# Substitutions in a nanobody directed at a Ferruginibacter response regulator

The target was a response regulator transcription factor from Ferruginibacter.

Target sequence: MYNILIVEDEVELSHLYVRLFSLCRYRIKVVSAGKDIHAVITDYQPDVILLDIYLRGEDGRDICKEIKQIHQNIPIILVSTANQLKQMADACGADDYIEKPFDIYNIMNKVARWGKGCEKLKLDSAK

Starting nanobody, numbered sequentially along its chain: QVQLVESGGGLVQAGGSLRLSCAASESISSFVIFGWFRQAPGPEREFVATIFVSDGFTYYRNSVKGRFTISRDNAKNTVYLQMNNMKPEDTAVYYCAADAFGSRASGRLLQYWGQGTQVTVSS

The predicted pose of the binder on its target:
């Protein structure tokens, strides 16, 4: 099973992520904060992390650095409206980035590049 | 083969309303998701709204929230975008997109796209 950890505090966007990734037989866990992130990672064993830079009361770049100190091998994709997002991703050790507002298929394609491709339920025998 | 055909575009005054239609060549129930996207000259194509077929969940770009509504009519195999209180920045070619159940090697979502319909909002 391919495990996606999402660190995002906006409820409506979290609900969107769950629906999008569920189309592809991913397992999804959403947390709203970076508190206890190492315990969350140890318990959940994510294959990829989507990490919002702007979390209430926290900076996702600092969370990214914390994660990479212990879990260097887990891909982290930063998500933000910030200018110069590539430079920010490089500086905190993130593996990739996505600018908000994003196309919903762009986020899916980014996840697939760092892990297992989308495996949708097979209902179309013509293909 | 799946086809999506947009209609209902045109010229509208600022503050006005317009409803776009996306007619699907197959039953809505054979799809998992529909979306509306738009592209103005120069900028990238941007997301506008989406609806998930299974439970009717909708999600909107923040700049259109409260003004635009995505909906569906299963009997007519049609998805709609109702656009109210339109602004000049809504001027764009609007595209309907969808994905159906099936296997995918690349992980790409929104496999099917229409040809687009022009919407112009004059001030």
């Amino acid at each position: 099973m391919y495990n996606i950890l999402i660190v995002e505090d906006e409820v409506e966007l979290s609900h969107l992520y769950v629906r999008l990734f569920s189309l592809c037989r991913y397992r999804i866990k959403v947390v709203s904060a970076g508190k206890d992130i190492h315990a969350v990672i140890t318990d959940y064993q994510p294959d990829v992390i989507l990490l919002d830079i702007y979390l209430r009361g926290e900076d996702g770049r600092d969370i990214c650095k914390e994660i990479k100190q212990i879990h260097q091998n887990i891909p982290i994709i930063l998500v933000s409206t910030a200018n110069q997002l590539k430079q920010m991703a490089d500086a905190c050790g993130a593996d990739d980035y996505i600018e908000k507002p994003f196309d919903i298929y762009n986020i899916m394609n980014k996840v697939a590049r760092w892990g297992k491709g989308c495996e949708k339920l097979k209902l179309d025998s013509a293909k | 083969q799946v086809q999506l055909v947009e209609s209902g575009g045109g010229l509208v005054q600022a503050g006005g309303s317009l409803r776009l239609s996306c007619a699907a060549s197959e039953s809505i129930s054979s799809f998992v998701i529909f979306g509306w996207f738009r592209q103005a000259p120069g900028p990238e194509r941007e997301f506008v709204a989406t609806i998930f077929v299974s439970d009717g969940f909708t999600y909107y770009r923040n700049s259109v929230k409260g003004r635009f509504t995505i909906s569906r009519d299963n009997a007519k195999n049609t998805v709609y975008l109702q656009m109210n209180n339109m602004k000049p920045e809504d001027t764009a070619v609007y595209y309907c997109a969808a994905d159906a159940f099936g296997s995918r090697a690349s992980g790409r979502l929104l496999q099917y796209w229409g040809q687009g319909t022009q919407v112009t909002v004059s001030s």

All complexes were modelled, and the binding outcomes drawn from them were predictions rather than measurements.

## The CDR3 loop and the CDR2 edge

The first variant, p.Arg108His, replaced a CDR3 arginine that only grazed target Asn109. Introduced into the starting design, which served as the reference until bettered, it was not predicted to alter binding. His108 formed a backbone hydrogen bond with target Lys120, apparently to little effect, and was not retained.

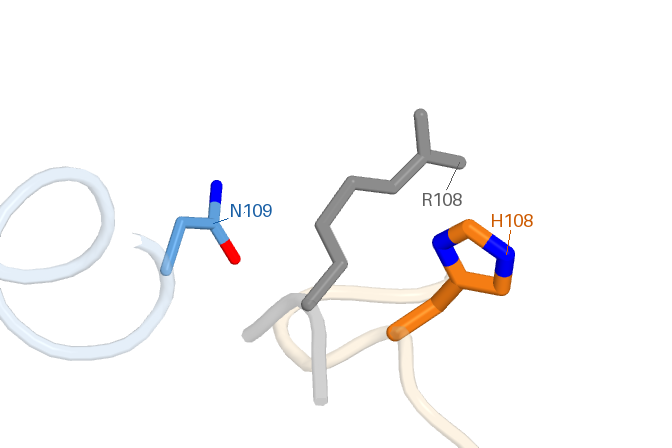
The p.Arg108His site beside target Asn109, with the old side chain in gray, the new one in orange and the target residue in blue. Each close-up shows one of several predicted models, with close polar atoms joined by dashes; the text goes by what most predictions agree on, which may be fewer bonds.

In p.Phe101Ile, the CDR3 ring resting against target Leu123 became a branched aliphatic group. The predicted interface was neither stronger nor weaker. Ile101 kept that contact, suggesting that it did not require an aromatic ring.

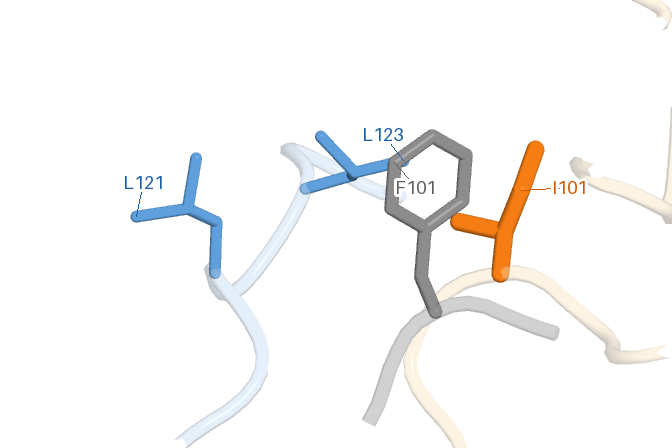
The p.Phe101Ile site with target Leu121 and Leu123.

The variant p.Asp55Glu/p.Thr58Ser/p.Tyr59Pro/p.Phe101His altered Phe101 together with part of CDR2. There, Asp55 formed a salt bridge with target Arg19, Thr58 brushed target Glu12, and Tyr59 lay across target Glu12, Leu13 and Leu16. Predicted binding was far worse than that of the reference. No reliable pose emerged. Proline may have removed aromatic packing and distorted the backbone, although its effect was not isolated.

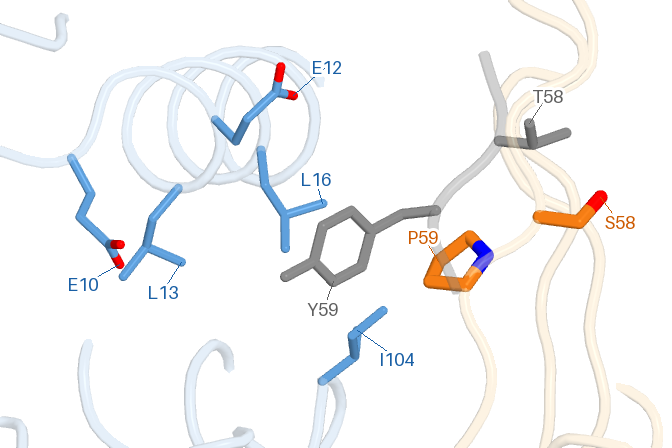
The p.Tyr59Pro and p.Thr58Ser sites with target Glu10, Glu12, Leu13, Leu16 and Ile104.

## The helical face of the target

The substitution p.Leu109Phe enlarged a CDR3 side chain in contact with target Tyr105 and Met108. Set against the reference, it was predicted to outperform it, and it became the new reference. Phe109 kept both partners and also reached target Leu20 and Ile104, probably filling the hydrophobic space between the helices more completely. Framework Phe37 and Phe47 gained contacts with target Ile104 and Asp103, respectively, and binder Arg108 gained a backbone hydrogen bond with target Lys120.

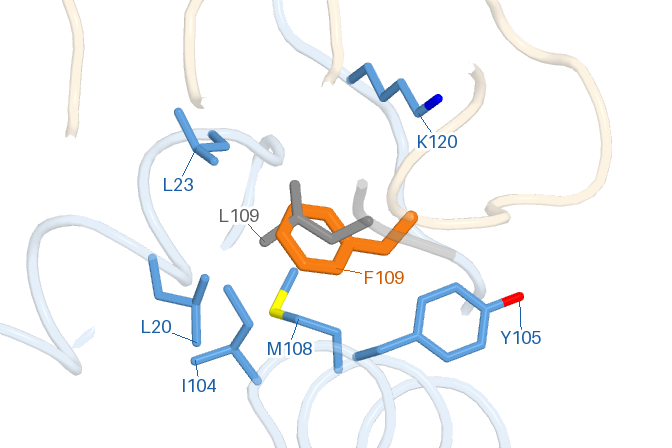
The p.Leu109Phe site among target Leu20, Ile104, Tyr105 and Met108.

In p.Val32Gly/p.Phe57Gly/p.Asp99Gln/p.Gly102Phe, the replaced CDR1 valine had touched target Leu23, and Phe57 of CDR2 had covered target His15, Leu16 and Arg19. In CDR3, Asp99 had paired with target Lys120, while Gly102 skimmed target Leu121 to Leu123. All told, the variant was predicted to bind far more weakly. It could not be placed with confidence, perhaps because the glycines stripped away packing while glutamine removed a charge pair.

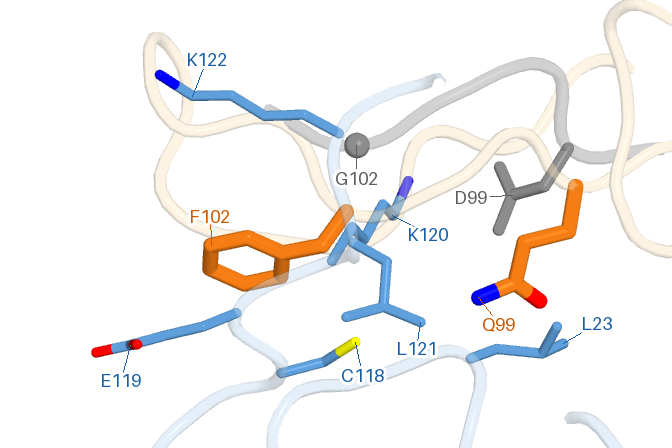
The p.Gly102Phe and p.Asp99Gln substitutions laid onto the reference pose, near target Leu23 and Cys118 to Lys122.

The single substitution p.Phe52Leu removed a CDR2 ring seated against target Leu16, Arg19, Leu20 and Leu23. Carrying it, the nanobody was expected to be a weaker binder than the reference. Leu52 retained only target Arg19, so it was probably too small to span the leucines. Binder Arg108 also lost its hydrogen bond, and new contacts from Phe101 to target Leu121 and from Phe109 to target Asn109 did not compensate.

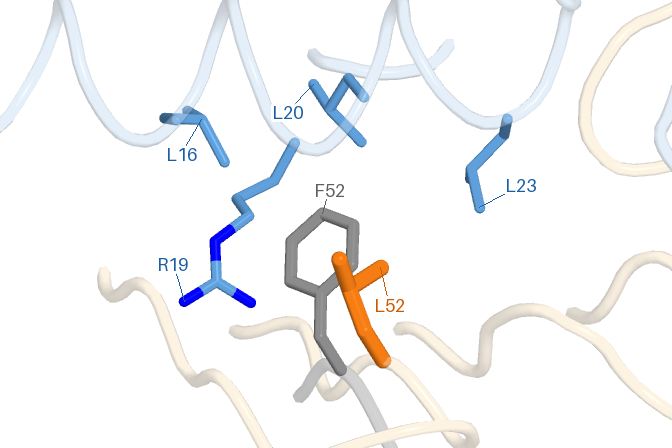
The p.Phe52Leu site with target Leu16, Arg19, Leu20 and Leu23.

The variant p.Ile33Val/p.Phe57Asn/p.Phe101Val/p.Phe109Leu shortened a CDR1 residue touching target Leu23. It also removed the rings lying on the target's His15 to Arg19 stretch, on its Leu123 and between its helices. Swapped into the reference, these changes severely impaired predicted binding. No dependable pose was found, plausibly because so much hydrophobic surface was withdrawn at once.

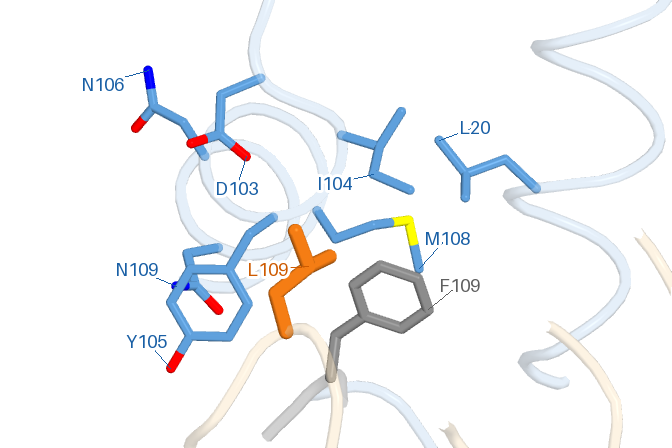
The p.Phe109Leu substitution laid onto the reference pose, near target Leu20, Ile104, Tyr105 and Met108.

The set p.Tyr59Trp/p.Ser103Gln/p.Gly107Trp/p.Phe109Val changed two helix-facing rings, along with CDR3 residues Ser103 and Gly107, which lightly touched target Lys120 and Cys118, respectively. The modelled interface became much weaker. In a shifted pose, Trp59 kept the tyrosine's partners, Trp107 met target Asn109 and Cys118, and Gln103 made no lasting contact. Val109 held only target Met108, and binder Phe37, Thr50 and Phe52 each lost packing. Shrinking position 109 was a plausible but unisolated cause.

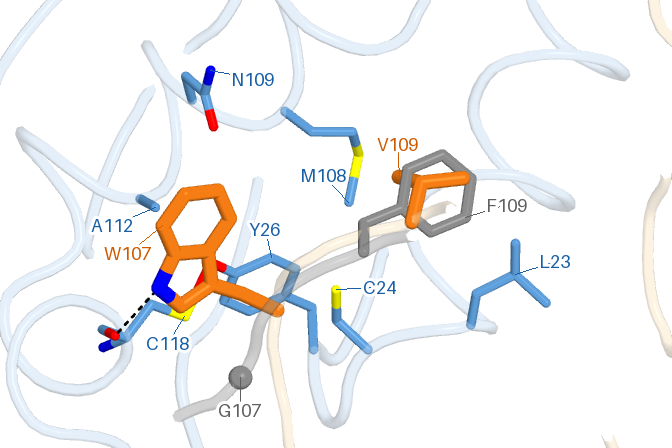
The p.Phe109Val and p.Gly107Trp sites near target Met108, Asn109 and Cys118, with the old binder laid onto the new pose.

In p.Phe52Trp/p.Phe57Trp/p.Gly107Asp/p.Arg108Gln, both CDR2 rings over target Leu16 and Arg19 were enlarged, and the residues beside target Cys118 and Lys120 were replaced. Computed binding was worse than that of the reference. Asp107 touched target Gly117 and Gln108 preserved the backbone hydrogen bond. However, Trp52 lost target Leu16 and Leu23, Trp57 lost target His15, and Tyr59 lost target Leu13. The larger rings seemed to fit this helix less closely.

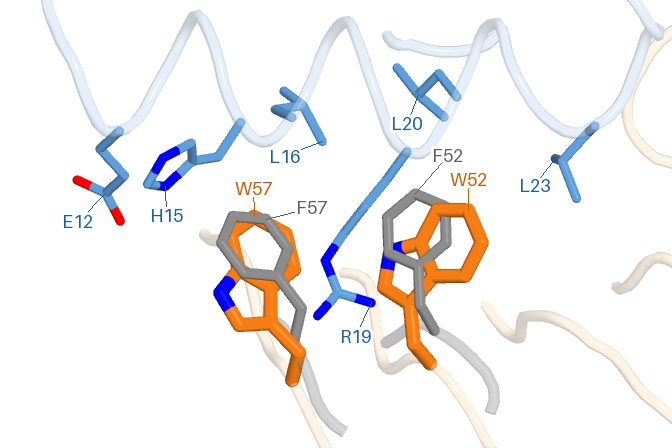
The p.Phe52Trp and p.Phe57Trp sites with target His15, Leu16, Arg19, Leu20 and Leu23.

The variant p.Phe52Tyr/p.Phe101Met/p.Ser103Glu/p.Gly107Leu added a hydroxyl to the ring on the target's leucine patch and changed the CDR3 residues adjoining target Leu123, Lys120 and Cys118. It was predicted to underperform the reference by a wide margin. Without a trustworthy pose, contacts could not explain the result, though burying a hydroxyl among leucines may have been costly.

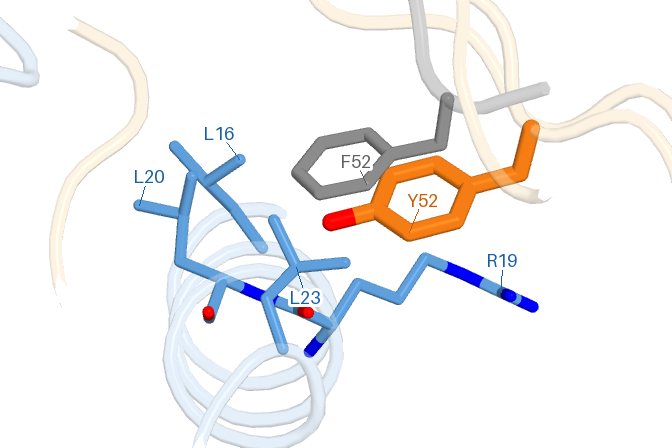
The p.Phe52Tyr site with target Leu16, Arg19, Leu20 and Leu23.

The set p.Thr50Val/p.Asp55Ile/p.Arg108Tyr/p.Phe109Tyr replaced, in turn, residues that touched target Ile104, paired with target Arg19, hydrogen-bonded to target Lys120 and lay between the helices. Overall, this variant was predicted to bind far more weakly. Its placement was uncertain, but isoleucine could not have kept the salt bridge, and a hydroxyl at position 109 may have suited the nonpolar surroundings poorly.

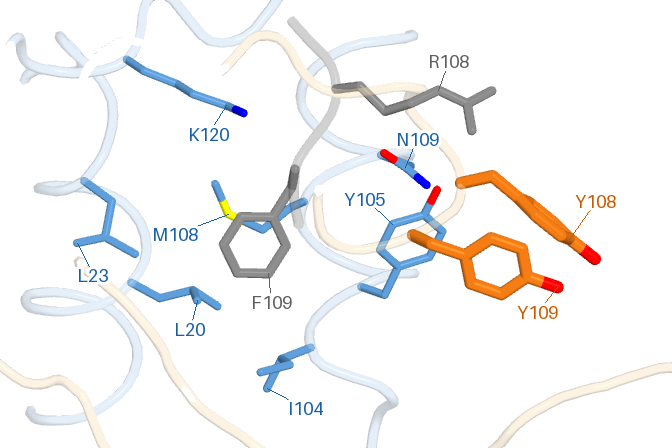
The p.Arg108Tyr and p.Phe109Tyr substitutions laid onto the reference pose, near target Leu20, Ile104, Met108 and Lys120.

## The region around target Tyr105 and the C-terminal tail

The substitution p.Arg104Pro affected a CDR3 residue with no persistent target contact. With it, the nanobody was expected to bind no differently from the reference. Pro104 merely brushed target Lys120, consistent with a peripheral position.

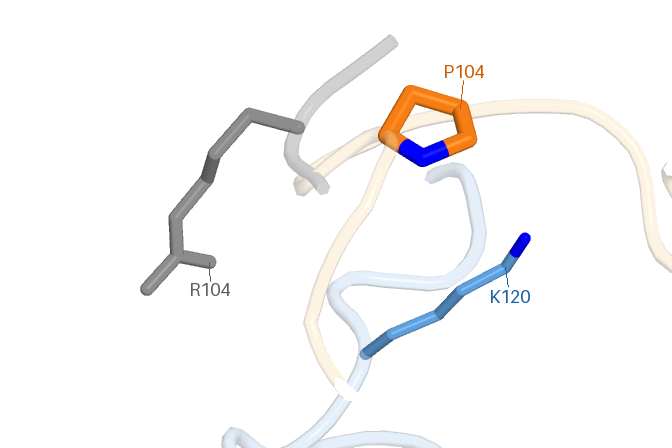
The p.Arg104Pro site near target Lys120, with the old binder laid onto the new pose.

The variant p.Val32Phe/p.Asp99Leu/p.Leu110Val/p.Gln111Arg replaced Val32, which lay on target Leu23, and Leu110, which lay on target Tyr105. Asp99 and Gln111 had engaged target Lys120 through a salt bridge and a hydrogen bond, respectively. Introduced into the reference, the set boosted predicted binding and was carried forward.

The pose shifted. Leu99 lay against target Tyr105 and Met108, with a backbone hydrogen bond to the former, while Phe32 stayed on target Leu23 and Val110 met target Asp124. Arg111 paired with target Asp103, leaned on target Tyr105 and formed backbone-to-backbone hydrogen bonds with target Lys122 and Asp124. Target Ile104 exchanged its contacts with binder Phe37 and Phe47 for one with Ile33, and binder Arg108 reached target Glu119 but approached the like-charged Lys122. Better matching of nonpolar and charged surfaces probably contributed, although no single substitution could be credited.

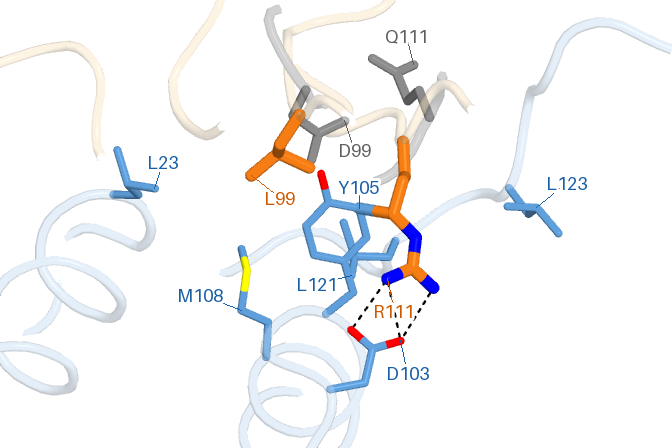
The p.Gln111Arg and p.Asp99Leu sites near target Asp103, Tyr105 and Met108, with the old binder laid onto the new pose.

In this new reference, p.Gly102Asp added a carboxylate where glycine had made no stable contact. The predicted interface became neither stronger nor weaker, and the substitution was set aside. Asp102 did form a salt bridge with target Lys122, whose benefit may have been offset by the cost of desolvating the charges.

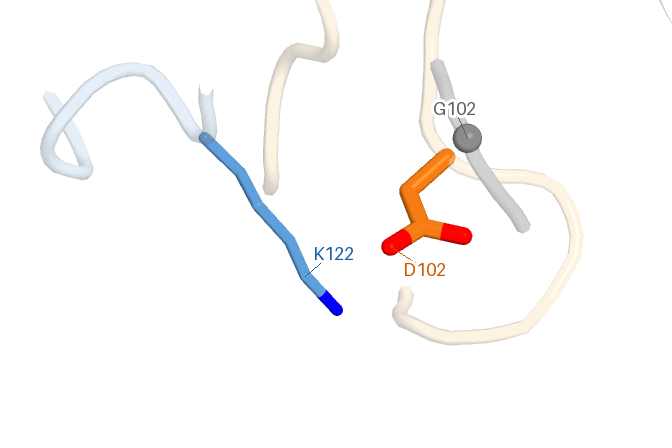
The p.Gly102Asp site with target Lys122.

The set p.Phe32Trp/p.Ser106Gly/p.Gly107Trp/p.Arg111Lys changed the ring on target Leu23, two residues grazing target Glu119, and the arginine linking target Asp103 and Tyr105 to the tail. Predicted binding was far worse than that of the reference. The pose moved: Trp32 kept target Leu23, Gly106 skimmed target Cys118, and Trp107 met target Ala112 and Cys118. Lys111 preserved the salt bridge and packing, but the backbone hydrogen bonds at binder positions 111 and 99 disappeared. Positive charge at 111 thus seemed insufficient to hold the arrangement amid these changes.

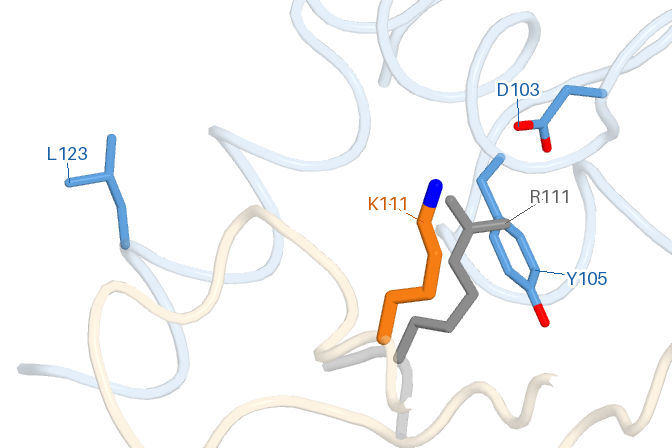
The p.Arg111Lys site with target Asp103, Tyr105 and Leu123.

The variant p.Phe57Ala/p.Ser106Glu/p.Gly107Gln/p.Arg111Asp altered the same CDR3 positions and removed the ring covering target His15, Leu16 and Arg19. Taken as a whole, it was predicted to bind much more weakly. In a displaced pose, Ala57, Gln107 and Asp111 scarcely reached target Arg19, Cys118 and Tyr105, respectively, and Glu106 had no regular partner. Lost aromatic packing and a reversed charge near target Asp103 were both likely contributors.

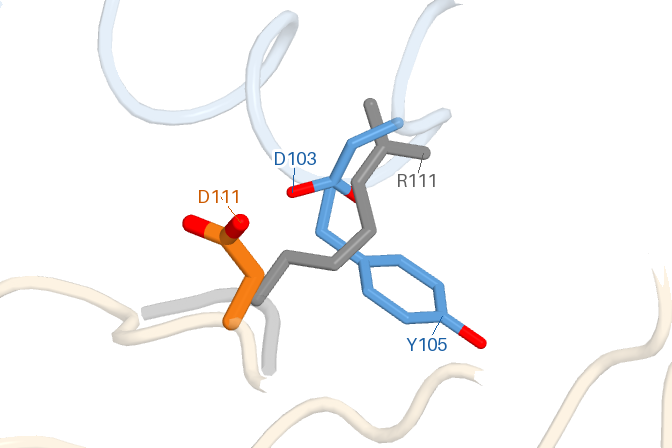
The p.Arg111Asp site near target Asp103 and Tyr105, with the old binder laid onto the new pose.

## The margins of CDR2 and CDR3

The substitution p.Ser54Arg replaced a CDR2 serine that made no sustained contact with the target. Carrying it, the nanobody was expected to bind about as well as the reference. Arg54 likewise found no partner, which probably explained the lack of effect.

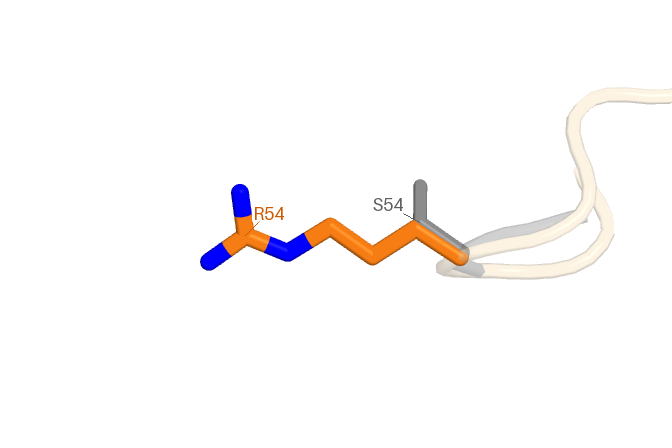
The p.Ser54Arg site, with no target residue close enough to be drawn.

The set p.Ala100Gly/p.Phe101Arg/p.Gly102Asp/p.Arg104Gly changed CDR3 residues that all lacked steady contacts in the reference pose. It was predicted to outperform the reference and was retained. Arg101 and Asp102 formed salt bridges with target Glu119 and Lys122, respectively, the glycines stayed unengaged, and the close approach of like charges between binder Arg108 and target Lys122 was relieved. Since p.Gly102Asp alone had been neutral, the gain appeared to require at least one of its companions, perhaps through complementary charge or added loop flexibility.

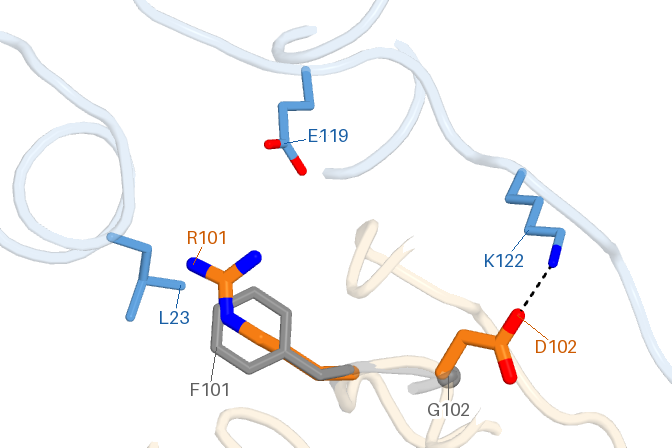
The p.Phe101Arg and p.Gly102Asp sites with target Leu23, Glu119 and Lys122.

## The interface as a whole

This last variant was the best overall and was predicted to bind far better than the starting nanobody. It had accumulated p.Val32Phe/p.Asp99Leu/p.Ala100Gly/p.Phe101Arg/p.Gly102Asp/p.Arg104Gly/p.Leu109Phe/p.Leu110Val/p.Gln111Arg, and its interface was modelled with confidence.

Final sequence: QVQLVESGGGLVQAGGSLRLSCAASESISSFFIFGWFRQAPGPEREFVATIFVSDGFTYYRNSVKGRFTISRDNAKNTVYLQMNNMKPEDTAVYYCAALGRDSGASGRFVRYWGQGTQVTVSS

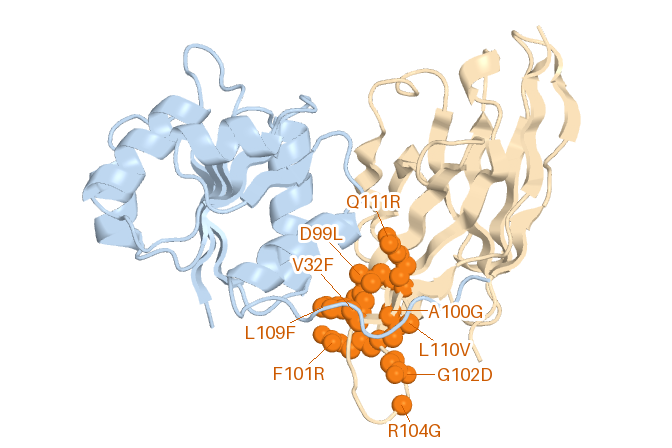
The whole final complex, with the target in pale blue, the binder in pale orange and side chains differing from the start as orange spheres.

On the target's helices, the predictions favored closely fitted hydrophobic side chains. Phenylalanine surpassed leucine in single substitutions at both 52 and 109. In the final model, Phe52 covered target Leu16, Arg19 and Leu20, while Phe109 lay against target Leu23, Met108 and Leu121. Binder Phe32, Ile33, Phe57, Tyr59 and Leu99 extended this surface, flanked by salt bridges from Asp55 to target Arg19 and from Lys65 to target Glu12.

Along the target's loops and tail, the predictions favored complementary charges supported by backbone hydrogen bonds: Arg111 facing target Asp103 and Asp124, Arg101 facing target Glu119, and Asp102 facing target Lys122. Isolated changes at the margins achieved little. The predictions disfavored shrinking the central rings and, on the less direct evidence of combined substitutions, tryptophan at 52, 57 or 107, tyrosine at 52 or 109, proline at 59, and replacement of Asp55 or Arg111.